Nanobody mutants against bacterial ribonuclease P protein

The target is the protein component of bacterial ribonuclease P: MQSRHRLTGSKRFSQIHVEGSSAANRLLVIRYLANGSDCSRFGFLVSKRIGNAVVRNRVKRRLREAVRLNPVKEGWDALFIARRGAETAGFQELKDATDNLLRRADLVDTRPQPTGPGQTVDQPASRDSTDVPTDGFA

The starting nanobody, numbered sequentially along its chain, is: QWQLVESGGGLVQAGGSLRLSCTASGFISGIFVMGWYRQTAGNEREWVAFILDDGRSGYADSVKGRFTISRDNAKNTVYLQMNSLKPEDTAVYYCAALNTRTLSLSWGQGTPVTVSS

A model of the two together, with the target as the first chain:
Amino acid sequence: MQSRHRLTGSKRFSQIHVEGSSAANRLLVIRYLANGSDCSRFGFLVSKRIGNAVVRNRVKRRLREAVRLNPVKEGWDALFIARRGAETAGFQELKDATDNLLRRADLVDTRPQPTGPGQTVDQPASRDSTDVPTDGFA
Amino acid sequence: QWQLVESGGGLVQAGGSLRLSCTASGFISGIFVMGWYRQTAGNEREWVAFILDDGRSGYADSVKGRFTISRDNAKNTVYLQMNSLKPEDTAVYYCAALNTRTLSLSWGQGTPVTVSS
Repeated sequence: MQSRHRLTGSKRFSQIHVEGSSAANRLLVIRYLANGSDCSRFGFLVSKRIGNAVVRNRVKRRLREAVRLNPVKEGWDALFIARRGAETAGFQELKDATDNLLRRADLVDTRPQPTGPGQTVDQPASRDSTDVPTDGFA
Repeated sequence: QWQLVESGGGLVQAGGSLRLSCTASGFISGIFVMGWYRQTAGNEREWVAFILDDGRSGYADSVKGRFTISRDNAKNTVYLQMNSLKPEDTAVYYCAALNTRTLSLSWGQGTPVTVSS
């Protein structure tokens, strides 16, 4: 995962929560805020109330993949928050929920992205993003 | 509807301590993030700390090691323990909460803190 696509910093995390725009469906909430740069950054937050570390990491991995499958506009910080039920949802349900929120937030780039065999095979992993940054998160 | 009520502010000497409380009153479900902000006259609100419903937290650099945020989910209450207070910590401290069910952000009315030198 390229570091420029990681949502980092406790200050920015709080800023997105307070100042960001949002949308929700049954499985997910998205909070998003323009970042003034030329790349987008993603965070994925799964409460300990959803499950143990194994369950939470599985949900995060599936959400990262669902985002990676979308041509997302650059210049945005976005935080996906899993709601109750995301831990039992199938991948297609999570993908549909992710797609729904990205479209409603107007974060999908409608211009075609490079595709096809023999093009950059590492490109799909470049949008991977991980945990909410904190000073004291153990 | 629900409200945030702060308490615990006051006047304290530099080097002293205060503990702020913020309680969400009324029916509340889905409070995911609670936090503290502070504001001095003529300036925008400055983020201080946040805490998630599972206890994970973060702090502004200016307060790390001196302030501790904690949460009692059964009481819908967040606390800010402020130690080693400095005159530059003087501000009105605001509690904020985000409800992921309603997607609404709520602010308390603020509690003033004055740190005298």

None of these binders has been made or tested; all structures and binding effects are computed predictions.

1. Should Leu52Asp/Leu103Tyr go into an affinity-maturation round? No; the pair is predicted to undermine binding, so the starting nanobody remains the template. In that template, CDR2 Leu52 rests on target Phe13, and CDR3 Leu103 covers target strand residues Ser22, Ala23, Ala24 and Val29. The mutant cannot be placed reliably, so its contacts are unknown. A charge beside an aromatic ring or extra bulk against the strands could be responsible.

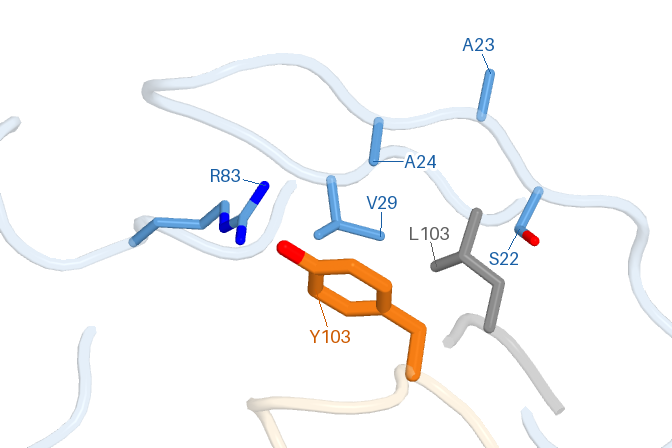
Leu103Tyr is shown with the old side chain gray, the new one orange, and target Ser22, Ala23, Ala24, Val29 and Arg83 blue. These views use one predicted model apiece and draw its polar contacts as dashes; the text goes by what most predictions agree on, which may be fewer bonds.

2. Does Leu98Phe/Thr100Phe make the nanobody a weaker binder? Not weaker; it is predicted to be far stronger, and becomes the template. In CDR3, Leu98 touches target His17 and Arg31, whereas Phe98 keeps only Arg31. Thr100 merely grazes target Val29 and Arg83, while Phe100 lies against His17, Val29 and Ile81. An aromatic ring can suit either an arginine or a nonpolar patch, so this pair alone cannot assign the credit.

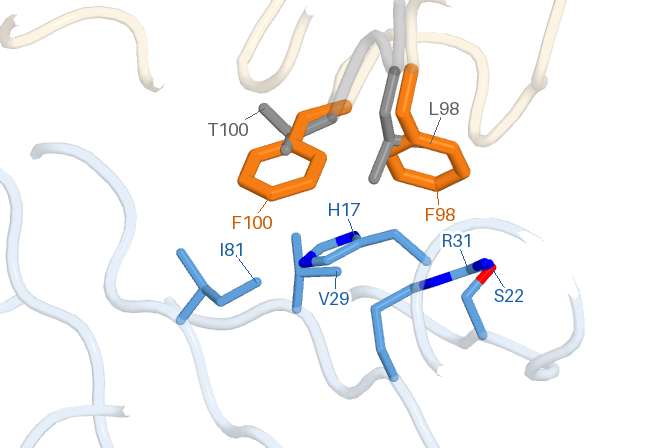
Leu98Phe/Thr100Phe is shown with target His17, Ser22, Val29, Arg31 and Ile81.

3. Does Gly58Ser/Leu105Gly leave binding unchanged? No, predicted binding drops sharply. CDR2 Ser58 turns glycine's faint contact with target Ser10 into a hydrogen bond, but CDR3 Gly105 gives up leucine's packing against Val18 on a target helix. Binder Leu52 also loses target Phe13 and Leu45. The lost nonpolar contact may outweigh the new bond, though either mutation could be at fault.

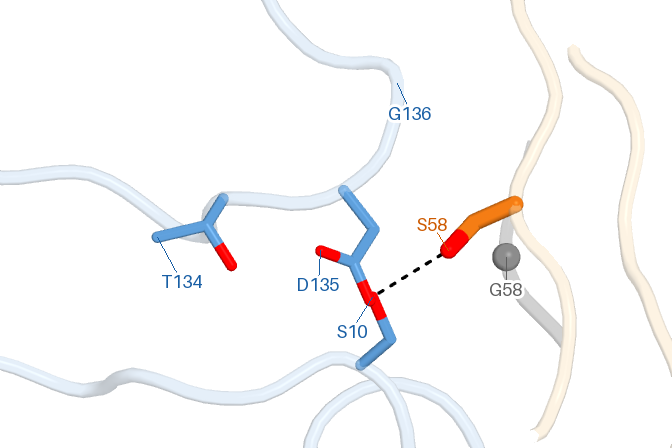
Gly58Ser is shown with target Ser10, Thr134, Asp135 and Gly136.

4. Quick check on Val33Asn: gain, loss, or wash? A large predicted loss. Val33 in CDR1 sits against target His17, and asparagine hydrogen-bonds to it instead. Meanwhile binder Phe32 loses target Leu45 and Ile81, and binder Leu52 loses target Phe13. Valine probably supports a nonpolar cluster that is worth more than the added bond.

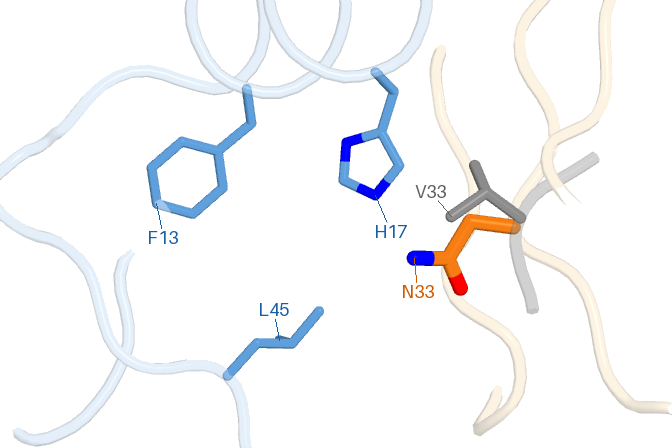
Val33Asn is shown with target Phe13, His17 and Leu45.

5. Is the Arg56Lys mutant a stronger binder? No, it is predicted to be weaker. CDR2 Arg56 hydrogen-bonds to the target's Val46 backbone, lies along its Lys48 and Phe137, and forms a salt bridge with its Asp131. Lysine only brushes target Thr134 and Gly136. Since the charge is conserved, arginine's reach and broad hydrogen-bonding tip appear to be what count.

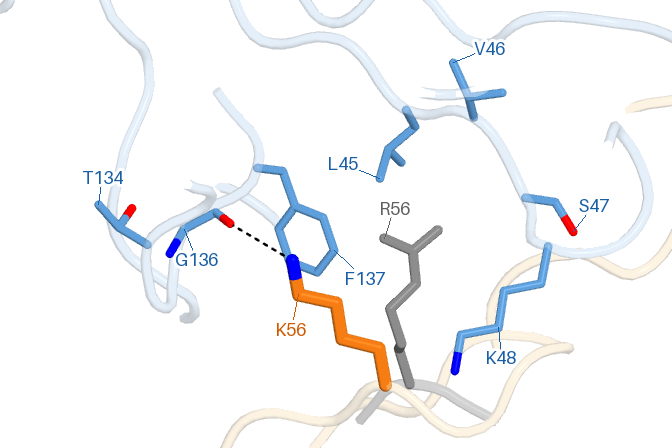
Arg56Lys is shown with target Val46, Lys48, Thr134, Gly136 and Phe137.

6. Is there any binding benefit from Phe50Tyr/Tyr59Phe? None; this CDR2 pair is a predicted liability. Phe50 contacts target Ser10, Phe13 and Phe137, and tyrosine lets go of Phe13. Tyr59 has a marginal contact with target Asp135, while Phe59 has no stable partner. The added hydroxyl at position 50 may sit poorly in a nonpolar spot, but its effect is not isolated.

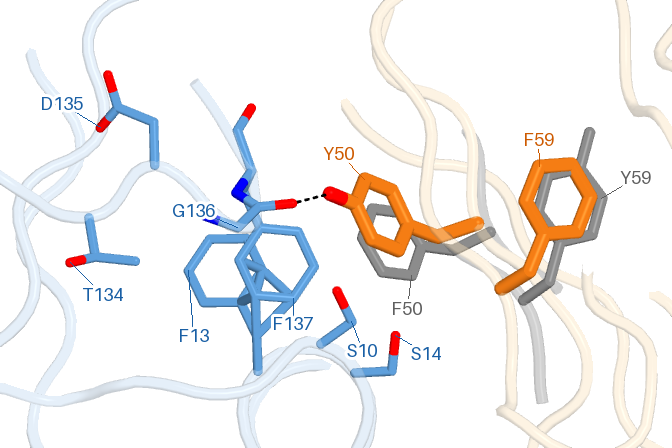
Phe50Tyr/Tyr59Phe is shown with target Ser10, Phe13, Asp135 and Phe137.

7. Should Phe50Thr/Asp54Tyr go into an affinity-maturation round? No; it is expected to undermine binding severely. The template's Phe50 meets target Ser10, Phe13 and Phe137, while CDR2 Asp54 touches target Lys48 and hydrogen-bonds to its backbone. No trustworthy bound structure emerges for the mutant. Removing both an aromatic surface and an acid beside a lysine plausibly costs too much.

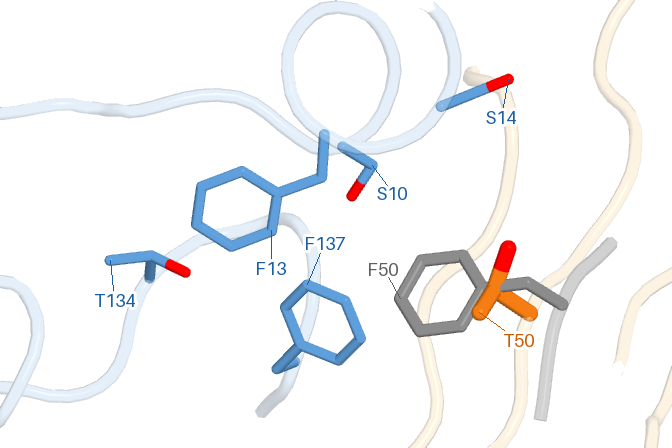
Phe50Thr is shown with target Ser10, Phe13, Ser14 and Phe137.

8. Might Phe50Met/Arg56Lys make this a weaker binder? Yes, it is modelled as weaker. Methionine keeps phenylalanine's contacts with target Phe13 and Phe137 and trades Ser10 for Ser14. Lys56 loses arginine's contacts, including the bond to the target's Val46 backbone, and sits near the like charge of target Lys60. Arg56Lys is unfavorable alone, so methionine's share is uncertain.

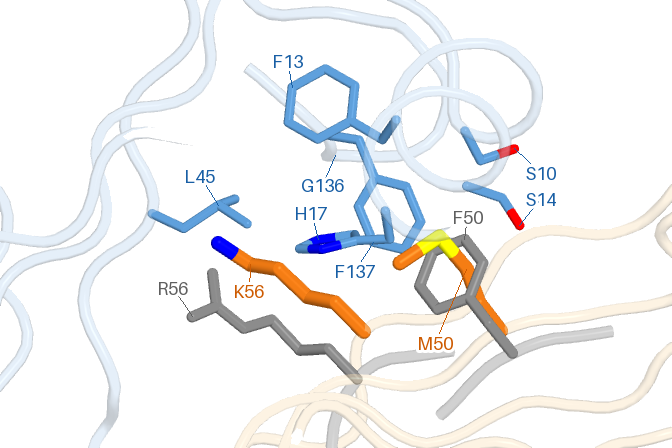
Phe50Met/Arg56Lys is shown with target Ser10, Phe13, Ser14, Leu45 and Phe137.

9. Does Ser57Thr/Leu105Asn leave binding unchanged? No, predicted binding goes up, and this mutant becomes the template. CDR2 Ser57 only skims the target loop around Asp135, whereas Thr57 makes a backbone-to-backbone hydrogen bond with that residue. Asn105 retains leucine's contact with target Val18 and adds a hydrogen bond to the target's His17 backbone. Binder Phe32 also gains contact with that histidine. Adding polar bonds while preserving packing may explain the gain, though neither mutation is tried alone.

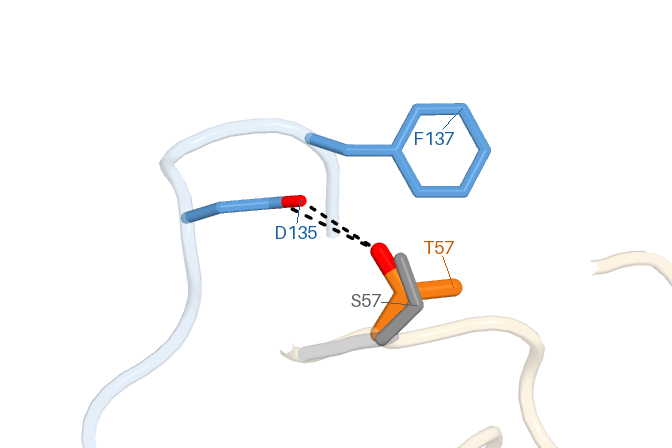
Ser57Thr is shown with target Asp135 and Phe137.

10. Quick check on Arg56Phe/Phe100Val: gain, loss, or wash? A heavy loss is predicted. Arg56 bonds to the target's Val46 backbone and touches its Lys48 and Thr134; phenylalanine, whose ring cannot donate that bond, settles on target Phe137 and Ala138. Val100 scarcely reaches target Val29 and Ile81, which Phe100 covers. Given mutant 5, losing arginine probably accounts for at least some of the cost.

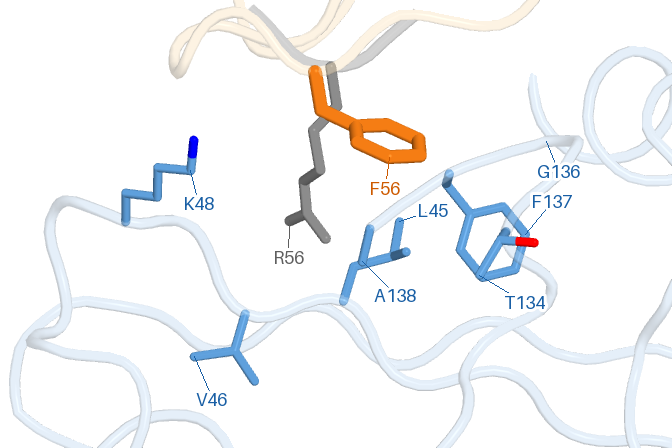
Arg56Phe is shown with target Val46, Lys48, Thr134, Phe137 and Ala138.

11. Is the Phe50Arg mutant a stronger binder? No, it is computed to be much weaker. Phe50 rests against Ser10 and Phe13 on the target helix, and the arginine mutant has no dependable bound arrangement. This single mutation shows that position 50 matters in itself, presumably because a charged side chain is poorly suited to covering target Phe13.

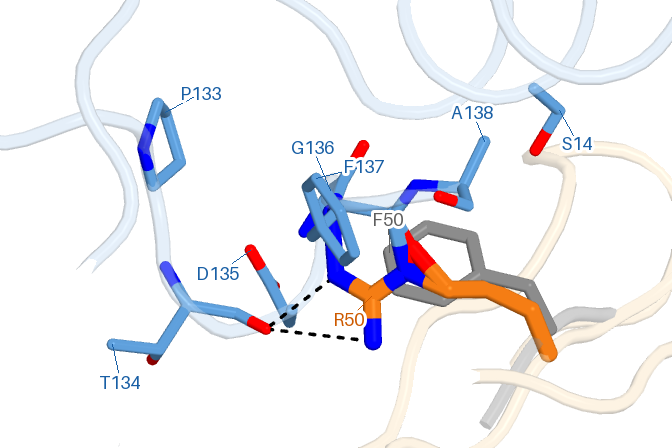
Phe50Arg is shown with target Ser14 and the target stretch from Pro133 to Ala138.

12. Is there any binding benefit from Phe98Tyr? None; it is a serious predicted liability. Both rings lie against target Arg31, and tyrosine adds a hydrogen bond to target Ser22. Elsewhere, binder Arg56 loses target Thr134. These contacts do not explain so large a drop, although the cost of partly burying a hydroxyl is one possibility.

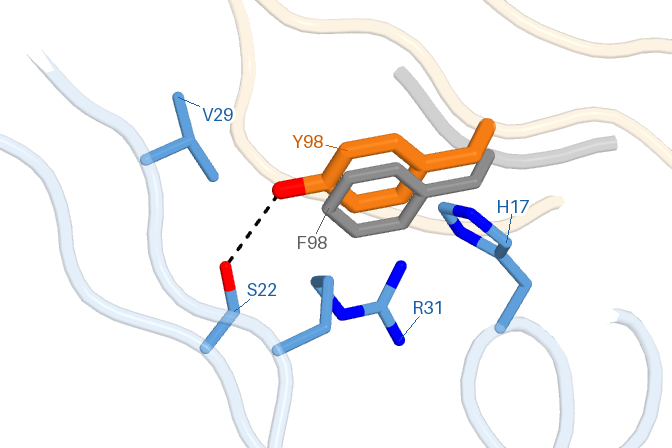
Phe98Tyr is shown with target His17, Ser22, Val29 and Arg31.

13. Should Gly55Phe go into an affinity-maturation round? It is optional; predicted binding is about the same, and the template keeps glycine. Gly55 in CDR2 hardly reaches target Phe137, and phenylalanine finds no lasting contact. The ring probably points away from the target. Binder Arg56 again loses target Thr134, suggesting that this contact matters little.

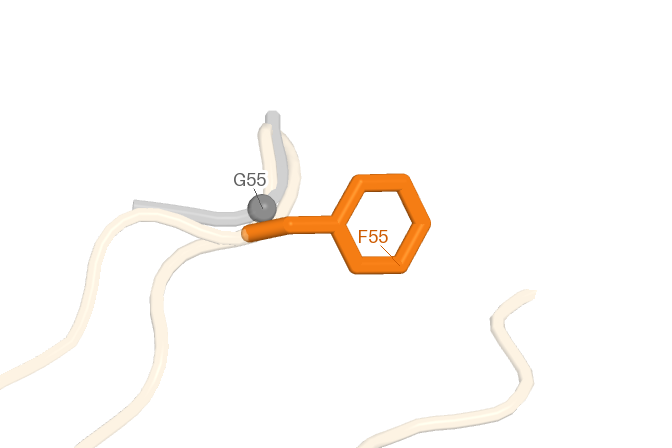
Gly55Phe is shown with no target residue near enough to draw.

14. Would Phe50Ser/Leu52Met make this a weaker binder? Yes, far weaker by prediction. Phe50 covers target Ser10 and Phe13, and Leu52 covers target Phe13 and Leu45. Both replacements touch target Phe137 instead, with Ser50 also hydrogen-bonding to target Ser14. Neither now covers target Phe13, which is a likely source of the loss.

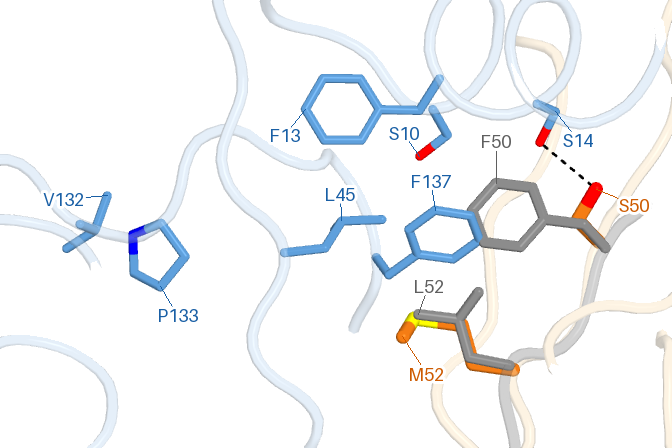
Phe50Ser/Leu52Met is shown with target Ser10, Phe13, Ser14, Leu45 and Phe137.

15. Does Phe100Thr leave binding unchanged? No, predicted binding rises, and the mutant becomes the template. Phe100 contacts target Val29 and Ile81. Threonine, the starting residue here, keeps Val29 and hydrogen-bonds through its own backbone to target Arg83, while binder Leu103 gains contact with target Val29. Threonine may let CDR3 settle more favorably, and the result points to Phe98 as the source of the gain in mutant 2.

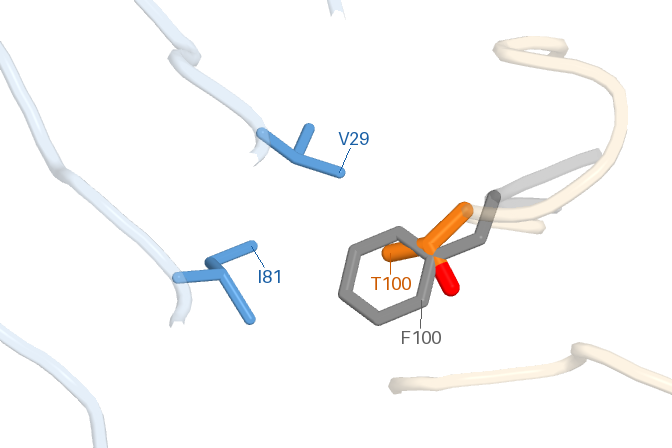
Phe100Thr is shown with target Val29 and Ile81.

16. Quick check on Leu52Tyr/Asp53Pro: gain, loss, or wash? A large computed loss. In the template, Leu52 fits against target Phe13 and Leu45, and its neighbor Asp53 forms a salt bridge with target Arg49. The mutant's placement is too uncertain to assign contacts. Tyrosine may crowd the nonpolar patch, while proline removes the acid and could distort CDR2.

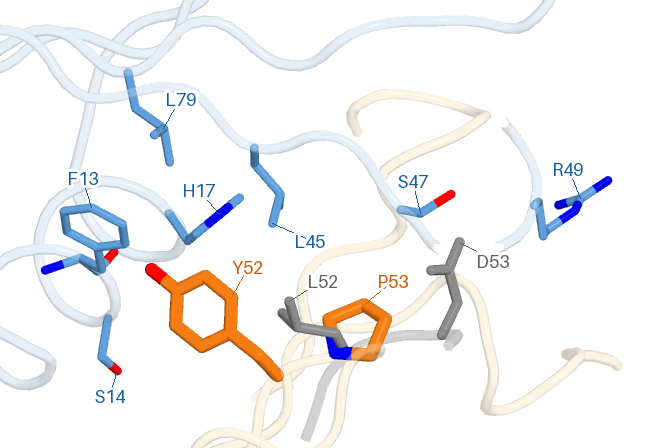
Leu52Tyr/Asp53Pro is shown with target Phe13, Leu45, Ser47 and Arg49.

17. Is the Gly58Val mutant a stronger binder? No, it is predicted to be far weaker. Glycine lies just within reach of target Ser10, Asp135 and Phe137, while valine holds no consistent contact. Binder Phe50 shifts from target Ser10 to Ser14, and binder Thr100 loses its bond to target Arg83. Together with mutant 3, this suggests that position 58 needs glycine's small size or backbone freedom.

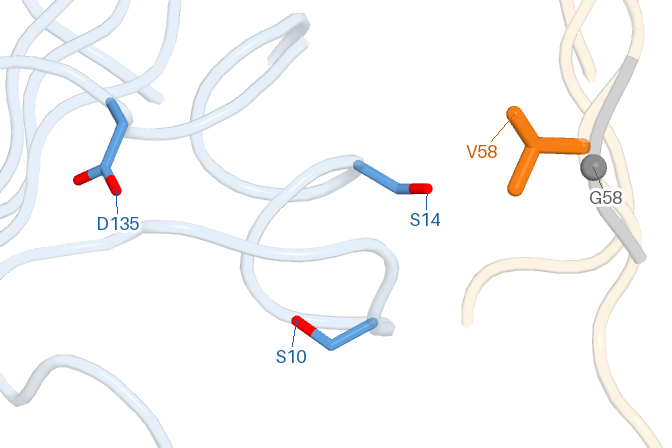
Gly58Val is shown with target Ser10, Ser14 and Asp135.

18. Is there any binding benefit from Phe98Leu/Thr100Phe? None; it is a major predicted liability. Leu98 keeps the contact with target Arg31 and adds His17. Phe100 keeps target Val29 and adds Ile81, but forfeits the backbone bond to Arg83. Binder Asn105 also loses a hydrogen bond to target Arg31. Reversing mutant 15 should cost something, and the larger drop here suggests that leucine is also a poorer partner than phenylalanine for target Arg31.

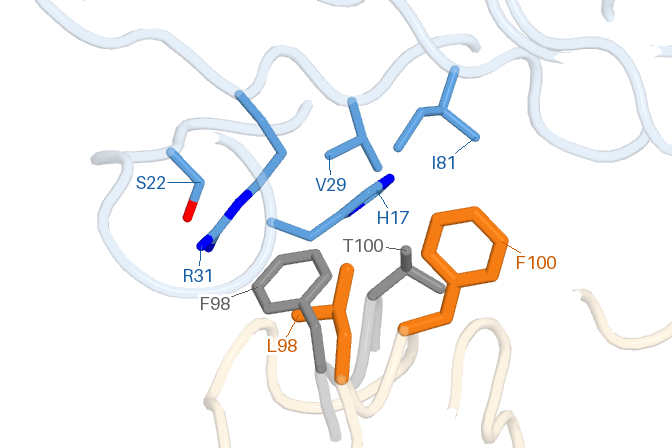
Phe98Leu/Thr100Phe is shown with target His17, Ser22, Val29, Arg31 and Ile81.

The best design overall is mutant 15, which differs from the start by Ser57Thr/Leu98Phe/Leu105Asn. It is predicted to bind far better than the start, with a confidently modelled interface. Its sequence is: QWQLVESGGGLVQAGGSLRLSCTASGFISGIFVMGWYRQTAGNEREWVAFILDDGRTGYADSVKGRFTISRDNAKNTVYLQMNSLKPEDTAVYYCAAFNTRTLSNSWGQGTPVTVSS

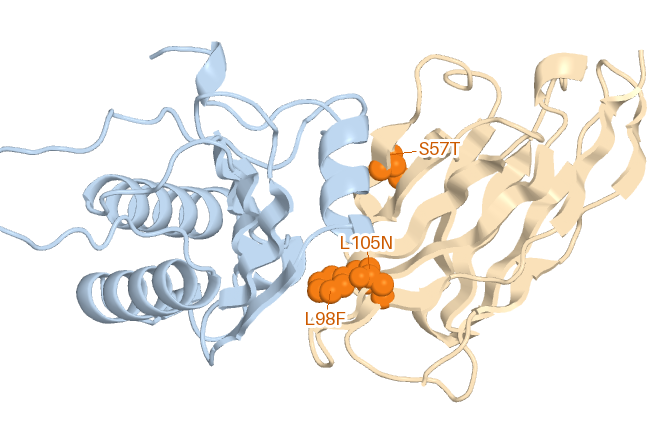
The whole final complex is shown with the target pale blue, the binder pale orange, and the Ser57Thr/Leu98Phe/Leu105Asn side chains as orange spheres.

Against this target, the predictions favor a nonpolar core. Binder Phe32, Val33, Phe50 and Leu52 together cover target Phe13, His17, Leu45 and Ile81, while the binder's framework aromatics Tyr37, Trp47 and Trp107, never varied here, line the target helix from Ser10 to Val18. Beside this core, they favor arginine at binder position 56 to reach the target's Val46 backbone. Binder Asp53 and Asp54 meet target Arg49 and Lys48, although neither acid is mutated alone.

In CDR3, the predictions favor Phe98 against target Arg31, threonine over phenylalanine at position 100, and Leu103 retained on the target's strands. Binder Asn105, which bonds to target Arg31 and the His17 backbone, is favored as a pair with binder Thr57. Binder position 55 tolerates a large ring without benefit.

The predictions argue against making binder positions 33, 50 or 52 polar or charged, replacing Arg56 even with lysine, enlarging Gly58, or adding a hydroxyl to Phe98. New hydrogen bonds accompany predicted gains only where the nonpolar core stays intact, and even then they are no guarantee.